Researcher: How can a small helical binder cover a surface where oily side chains lie beside amides and charges that need polar partners? That is the problem at this site on a DUF3644 domain-containing protein from Gammaproteobacteria.

The target: MKSRSRSMLDKSISAMLSAIEIYNKPDFKYREESFSILCINAWELLFKSKVLSLSSNKIASLYAMEYRTLKNGTKSKLARPRRNRAENPMSISMFEAIRIITEEFGSEIEKAIIDNVTALTEIRDNSIHFINDDIMLSIKIQELGSASLQNYANLVKSWHGDILAKYN

The starting minibinder: MEKSLEELEFEINSLKFQYSKEVKKVIENNDDDDDDDALEKIKDLLKELFRLVASAFIKYIRSQQQ

The predicted pose of the binder on its target:
């Protein structure tokens, strides 16, 4: 039975393979936007997989937590997941996952990796609002995408080589 | 015959070097006619670079499944 971290890593890898497949489809409109969405999804799952690995596979580590303010004005010691308007638990953001990895567990993530992922997120978030189909945008996305894929492969090897080698 | 990961890495690094040279041409050149040619060449290099990086990634993942 795979660990939760390994299962999430497998999903992350599948998302990145899907991003590659979408980008390489002939005559596909909006390939850059679709790639950005899938690529960022793969990154988010990779970071969350690492949080699980560092947290002994506790699924609770992936949820945004809050402490209730009790009637006496103090905070409860019991953390609970924040919930959205549909009453579903809110998961941590990708950038909160990065903060946990680096600040709470002391694991390194190169600044160039964080900058690249940040730039891709900005493109995804703004691509619907940009009516801009010039060659410069295509070049920028392709540069960011190639670097992202290379960074992703290197980080998978560095972080999860032991998990892929089947030591449980 | 399929290229090894080492051969792919060599080609990727060669393309990165060519890409950086073409980018320097754009930065250092104020002639718009040359910029259009350099930008098209940059686009072609990045397309090929992405293809090679994707191939290397897929090959690495497949090697981890054996």
């Amino acid at each position: 039975m795979k660990s939760r971290s390994r299962s999430m890593l497998d999903k992350s890898i599948s998302a990145m393979l899907s991003a590659i497949e979408i980008y390489n489809k002939p005559d596909f409109k909006y390939r850059e936007e679709s790639f950005s969405i899938l690529c960022i999804n793969a990154w988010e799952l990779l970071f969350k997989s690492k949080v699980l690995s560092l947290s002994s596979n506790k699924i609770a580590s992936l949820y945004a937590m809050e402490y209730r303010t009790l009637k006496n004005g103090t905070k409860s010691k019991l953390a609970r997941p924040r919930r959205n308007r549909a009453e579903n638990p809110m998961s941590i953001s990708m950038f909160e996952a990065i903060r946990i990895i680096t600040e709470e567990f002391g694991s390194e993530i190169e600044k160039a990796i964080i900058d690249n992922v940040t730039a891709l997120t900005e493109i995804r978030d703004n691509s619907i609002h940009f009516i801009n189909d010039d060659i410069m945008l295509s070049i920028k996305i392709q540069e960011l995408g190639s670097a992202s894929l290379q960074n992703y492969a290197n980080l998978v090897k560095s972080w999860h080589g032991d998990i892929l080698a089947k030591y449980n | 015959m399929e290229k090894s990961l080492e051969e792919l890495e060599f080609e990727i690094n060669s393309l990165k070097f060519q890409y950086s040279k073409e980018v320097k041409k754009v930065i250092e050149n104020n002639d718009d006619d040359d910029d259009d040619d350099a930008l098209e060449k940059i686009k072609d290099l990045l397309k090929e670079l992405f293809r090679l990086v994707a191939s290397a990634f897929i090959k690495y993942i497949r090697s981890q499944q054996q």

Modeller: It has to bury hydrophobic surface without stranding polar groups. All structures and outcomes here are computed predictions, not measurements. Each mutant is made from the best binder so far, the template, and compared with it.

Researcher: The binder's Ile12, in helix 1, only grazes target Gln150. Is this binder improved by Ile12Val?

Modeller: It appears not; predicted binding worsens sharply, and no reliable pose emerges. So faint a contact doesn't explain so large a loss.

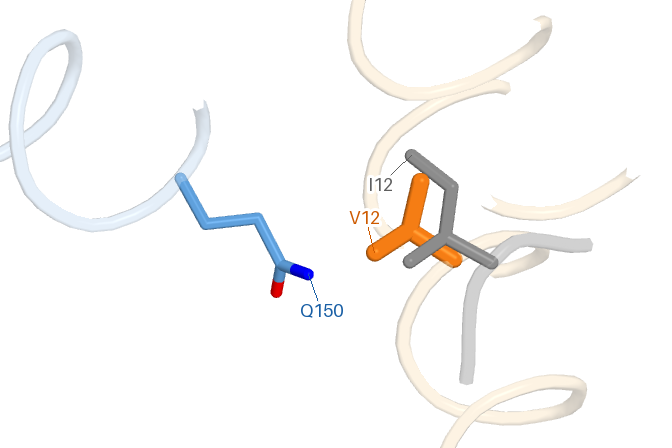
Ile12Val near target Gln150, with the old side chain gray, the new one orange and the target blue. Here and below, any dashes link polar atoms that lie close in one sampled model; the text follows the consensus of the predictions, so the two can differ.

Researcher: In binder helix 2, Leu39, Ile42 and Leu46 all rest on target Ile139. Leu39 also meets target Met136, and Leu46 target Gln142 and Glu143. Does Leu39Phe/Ile42Val/Leu46His leave affinity intact?

Modeller: No, predicted affinity drops steeply, and the binder's placement becomes uncertain. Reshaping the hydrophobic cover over target Ile139 may spoil its fit, but no edit can be singled out.

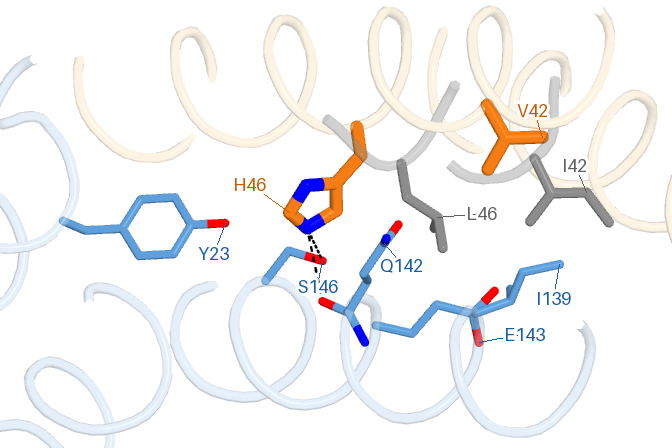
Leu46His and Ile42Val with target Ile139, Gln142 and Glu143.

Researcher: Binder Phe50 sits among target Tyr23, Phe35, Gly145, Ser146 and Leu149. Binder Ala54 touches target Ile20, while Leu39 covers target Met136 and Ile139. So if I introduce Leu39Val/Phe50Leu/Ala54Thr, does binding go down?

Modeller: Yes, it is predicted to drop a long way, with no dependable pose. Leucine may fill the ring's pocket poorly, though the other edits could contribute.

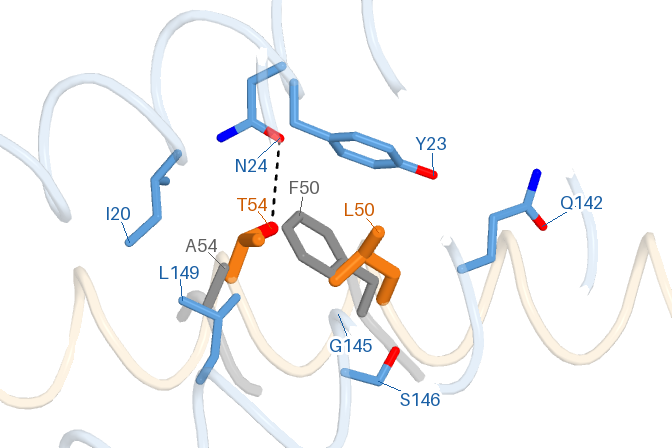
Phe50Leu and Ala54Thr with target Ile20, Tyr23 and Leu149.

Researcher: Binder Tyr19 hydrogen-bonds to target Glu143. Along the helix from Phe50 and its pocket, binder Phe57 nestles among target Met16, Leu17, Ile20, Leu149, Tyr152 and Ala153. Is the binder improved by Tyr19Ala/Phe50Leu/Phe57Tyr?

Modeller: It appears not; modelled binding is far worse, and the contacts are unresolved. The mutant removes a hydrogen-bond donor, shrinks a pocket residue and brings a hydroxyl into oily surroundings. Any of these might hurt.

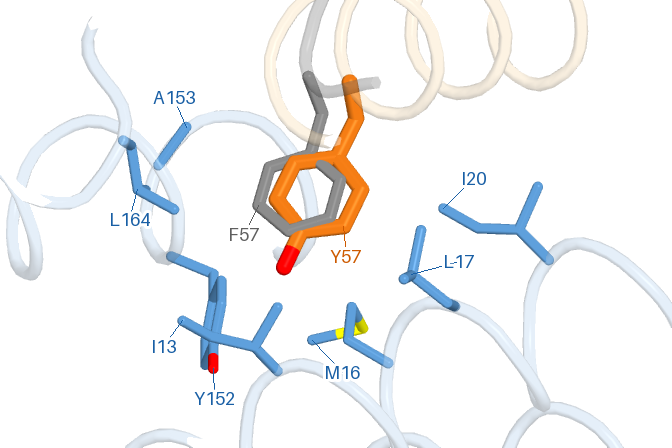
Phe57Tyr with target Met16, Leu17, Ile20 and Tyr152.

Researcher: Binder Leu46 lies against target Ile139, Gln142 and Glu143, Lys47 brushes target Gln142, and Phe57 fills its hydrophobic pocket. Does Leu46Ser/Lys47Arg/Phe57Val leave affinity intact?

Modeller: No, predicted affinity drops, and no trustworthy arrangement appears. Serine and valine probably bury less hydrophobic surface, although the effects can't be separated.

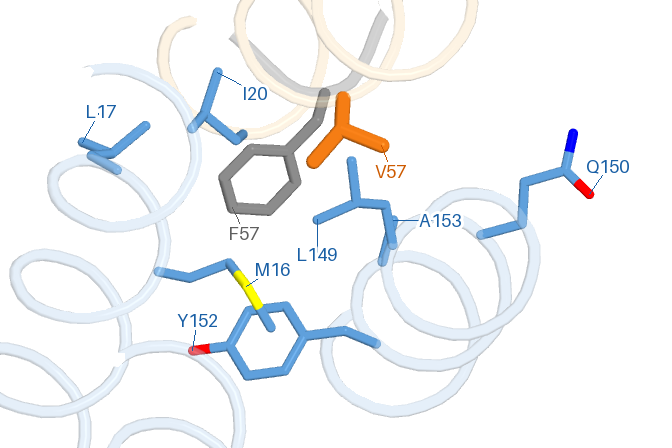
Phe57Val with target Met16, Ile20, Leu149 and Tyr152.

Researcher: So if I introduce only Phe57Met, replacing the ring beside target Met16 and Tyr152, does binding go down?

Modeller: Yes, computed binding falls heavily, leaving no clear pose. Methionine is hydrophobic too, which suggests that this pocket needs the flat, rigid shape of the ring as well.

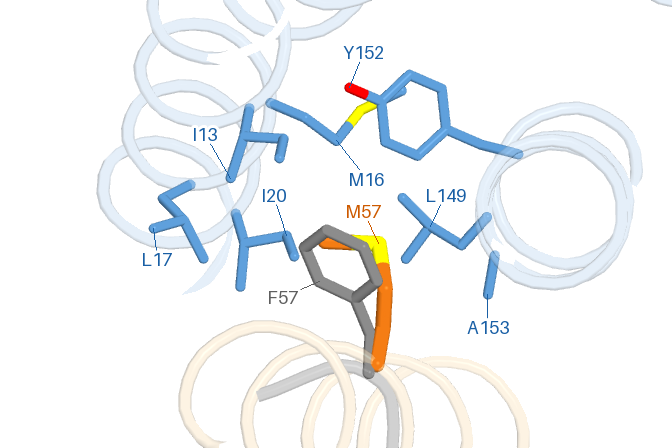
Phe57Met with target Met16, Leu17, Ile20 and Tyr152.

Researcher: Gln66, at the binder's tail, has no lasting contact with the target. Is the binder improved by Gln66Phe?

Modeller: It appears not; predicted binding hardly changes. The ring reaches target Leu9, Ile13, Val156 and Leu164, but the cost of pinning down a loose end may offset that burial. The starting design remains the template.

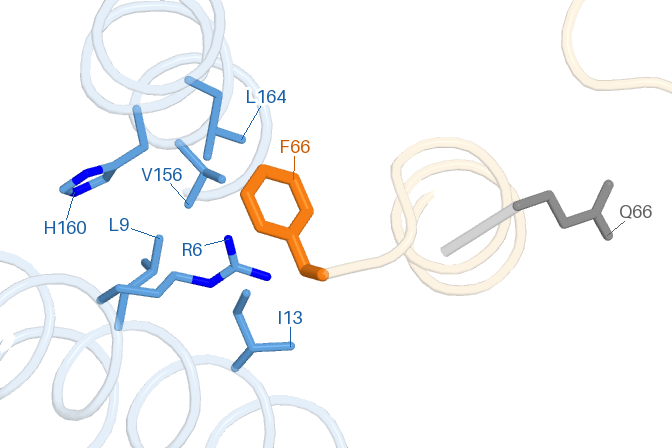
Gln66Phe with target Leu9, Ile13, Val156 and Leu164, the old binder overlaid on the new pose.

Researcher: Binder Phe50 and Phe57 flank target Leu149, and binder Ile58 just reaches target Leu17. Does Phe50Trp/Phe57Ile/Ile58Tyr preserve affinity?

Modeller: No, expected affinity drops greatly, and the binder can't be placed reliably. Tryptophan may crowd one pocket while isoleucine underfills the other. The tyrosine's part is unknown.

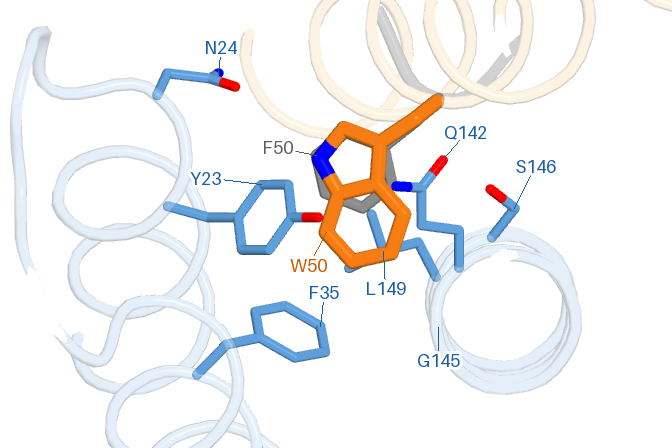
Phe50Trp with target Tyr23, Phe35, Gly145 and Leu149.

Researcher: Binder Lys16 hydrogen-bonds to target Gln150, Lys43 leans on target Ile139, and Phe50 meets target Tyr23 and Phe35. If I introduce Lys16Gln/Lys43Met/Phe50Ser, does binding go down?

Modeller: Yes, the predicted loss is large, with no convincing complex. Small, polar serine would leave the aromatic pocket mostly empty, a plausible cause that this mutant doesn't isolate.

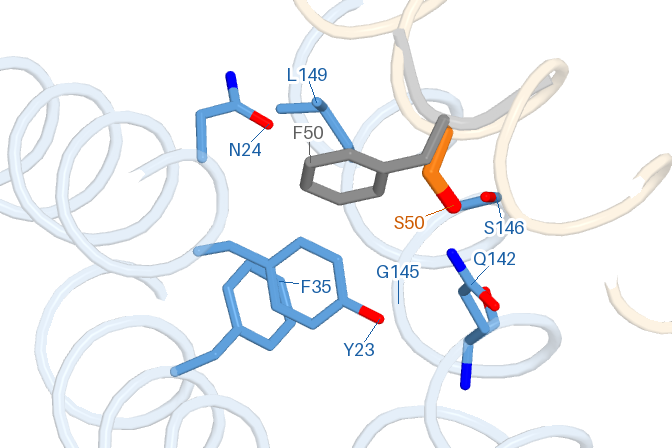
Phe50Ser with target Tyr23, Phe35 and Leu149, the mutant overlaid on the template's pose.

Researcher: Binder Phe50 also lies close against target Gly145 and Leu149. Is the binder improved by Phe50Tyr alone?

Modeller: It appears not; predicted binding worsens severely, and the pose is uncertain. Only a hydroxyl is added, so the pocket probably lacks either room or a hydrogen-bond partner for it.

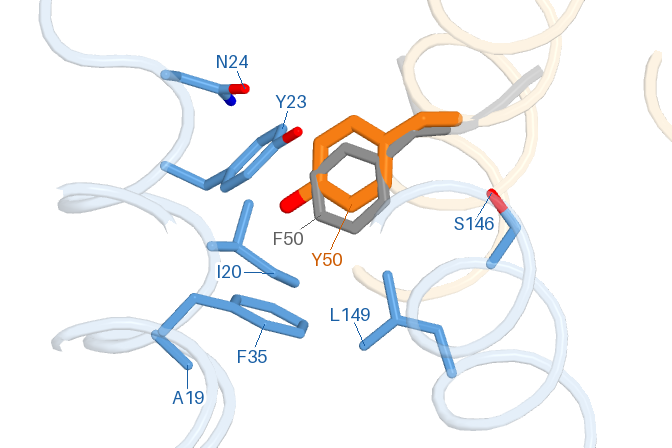
Phe50Tyr with target Ala19, Ile20, Tyr23 and Phe35.

Researcher: Binder Tyr19 bonds to target Glu143, Lys47 skims target Gln142, and Ala54 faces target Ile20. Does Tyr19Phe/Lys47Ile/Ala54Val leave affinity intact?

Modeller: No, modelled affinity drops sharply, with no settled pose even though both pocket rings remain. The missing hydroxyl or crowding by valine could be responsible, and beta-branched residues also tend to suit helices less well.

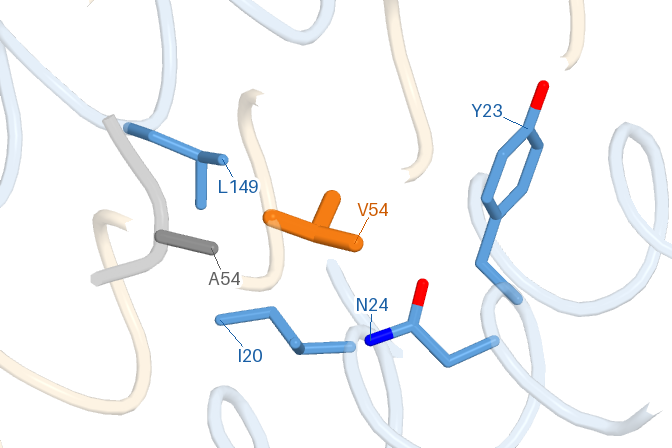
Ala54Val with target Ile20, Tyr23, Asn24 and Leu149.

Researcher: Binder Leu49 rests on target Ser146, while Phe50 and Phe57 occupy their pockets. So with Leu49Phe/Phe50Met/Phe57Ala, does binding go down?

Modeller: Yes, it is predicted to be far weaker, and no contacts can be trusted. Losing both pocket rings seems the likeliest reason, which leaves little to infer about position 49.

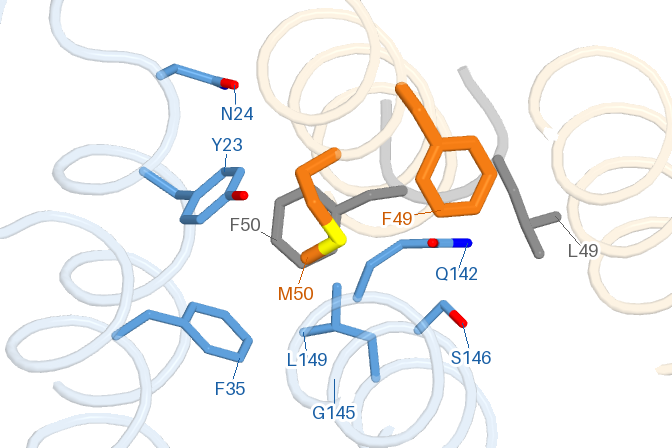
Phe50Met and Leu49Phe with target Tyr23, Phe35 and Ser146.

Researcher: Is the binder improved by Leu49Thr, changing only that leucine on target Ser146?

Modeller: It appears so; predicted binding strengthens, and this mutant becomes the template. Thr49 only grazes target Gln142, but the pose shifts, bringing binder Leu5 against target Ala153, Asn154 and Lys157. Binder Lys16 and Tyr19 lose their hydrogen bonds, and Leu46 leaves target Glu143. The smaller side chain may help indirectly, by letting the helices settle differently.

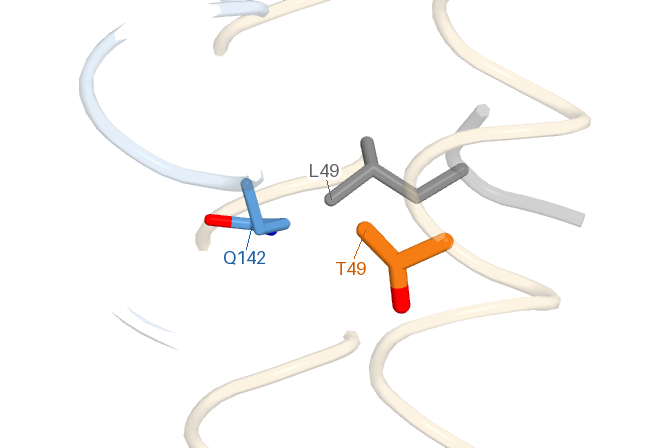
Leu49Thr with target Gln142, the old binder overlaid on the new pose.

Researcher: In this template, Glu9 touches target Gln150 and makes a backbone hydrogen bond with it. Lys43 now rests on target Ile135, and Lys47 on the similarly charged target Arg31. Does Glu9Asn/Lys43Asn/Lys47Arg leave affinity unchanged?

Modeller: No, predicted affinity actually increases, so these edits join the template. Asn9 hydrogen-bonds to target Gln150 and Asn154. Asn43 bonds to target Ser138 and Gln142 while touching Ile135 and Ile139. Binder Asn13 and Lys16 also bond to target Gln150, and Tyr19 regains target Glu143.

Amides can both donate and accept hydrogen bonds, and this richer network probably outweighs the contacts lost between binder Leu46 and target Ser138, and binder Arg51 and target Asn24. Arg47 still places positive charge near target Arg31. No edit earns the credit alone.

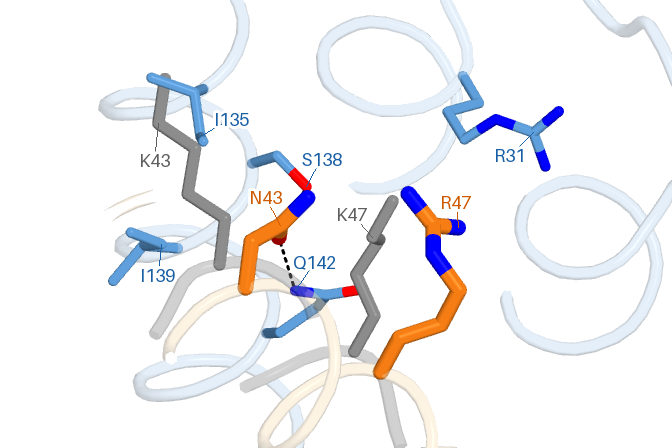
Lys43Asn and Lys47Arg with target Arg31, Ser138 and Gln142, the old binder overlaid on the new pose.

Researcher: Binder Ile12 now sits against target Gln150. If I introduce Ile12Arg, does binding go down?

Modeller: Yes, computed binding drops steeply, without a credible pose. A long, charged side chain may disturb the network around target Gln150. Since valine also fares badly in the earlier template, isoleucine's particular size and shape may matter.

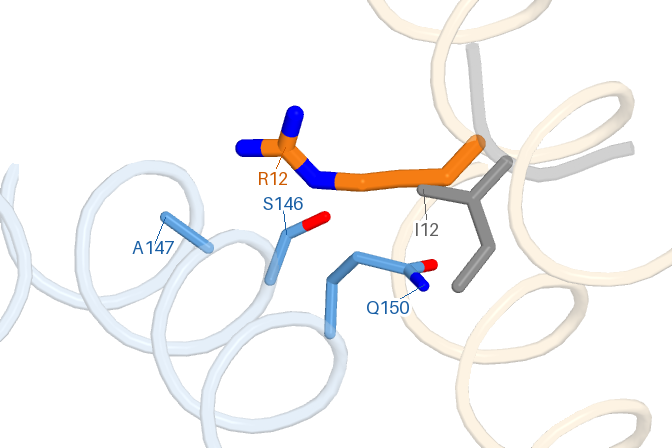
Ile12Arg with target Ser146, Ala147 and Gln150.

Researcher: Binder Glu40 touches target Ile135, Asn43 bonds to target Ser138 and Gln142, and Leu46 meets target Ile139, Gln142 and Glu143. Is the binder improved by Glu40Lys/Asn43Tyr/Leu46Ala?

Modeller: It appears so; predicted binding improves, and these edits are kept. Tyr43 gives up the asparagine's hydrogen bonds and lies across target Ile135, Ser138 and Ile139. Ala46 touches target Gln142, while Lys40 scarcely reaches target Ile135. Binder Tyr19, Ile42 and Arg47 gain packing against target Glu143, Ile139 and Gln142 respectively, and Phe50 loses target Ser146. A broad ring alongside a smaller neighbour may seat the helix better, though these edits aren't tested apart.

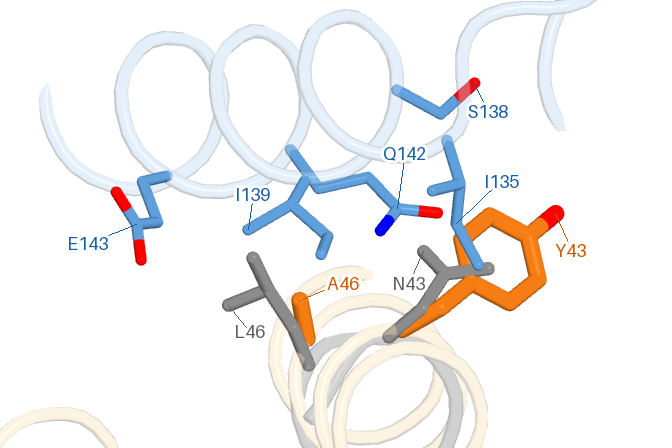
Asn43Tyr and Leu46Ala with target Ile135, Ser138, Ile139 and Gln142.

Researcher: Which design is best overall?

Modeller: The one carrying Glu9Asn/Glu40Lys/Lys43Tyr/Leu46Ala/Lys47Arg/Leu49Thr. It is predicted to bind far better than the start, with a confidently modelled interface.

Its sequence: MEKSLEELNFEINSLKFQYSKEVKKVIENNDDDDDDDALKKIYDLARETFRLVASAFIKYIRSQQQ

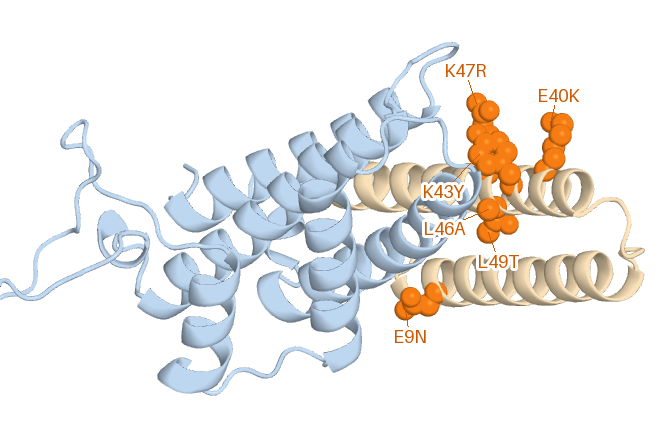
The whole final complex, with the target pale blue, the binder pale orange and side chains that differ from the start as orange spheres.

Researcher: What does this target want from a binder?

Modeller: The predictions favor phenylalanine at binder positions 50 and 57, the first against target Tyr23 and Phe35, the second against target Met16, Ile20 and Tyr152. Binder Val53, Ala54 and Ile58 complete that hydrophobic face. Further along, binder Leu39, Ile42 and Tyr43 cover the patch around target Ile135 and Ile139. Small side chains suit positions 49 and 46: threonine on its own evidence, alanine only in combination.

On helix 1, they favor keeping Ile12, with Leu5 packed against the target and polar partners nearby: binder Asn9, Asn13 and Lys16 for target Gln150, and binder Tyr19 for target Glu143.

They argue against replacing either phenylalanine or Ile12, even conservatively, and show no gain from a phenylalanine at the binder's tail.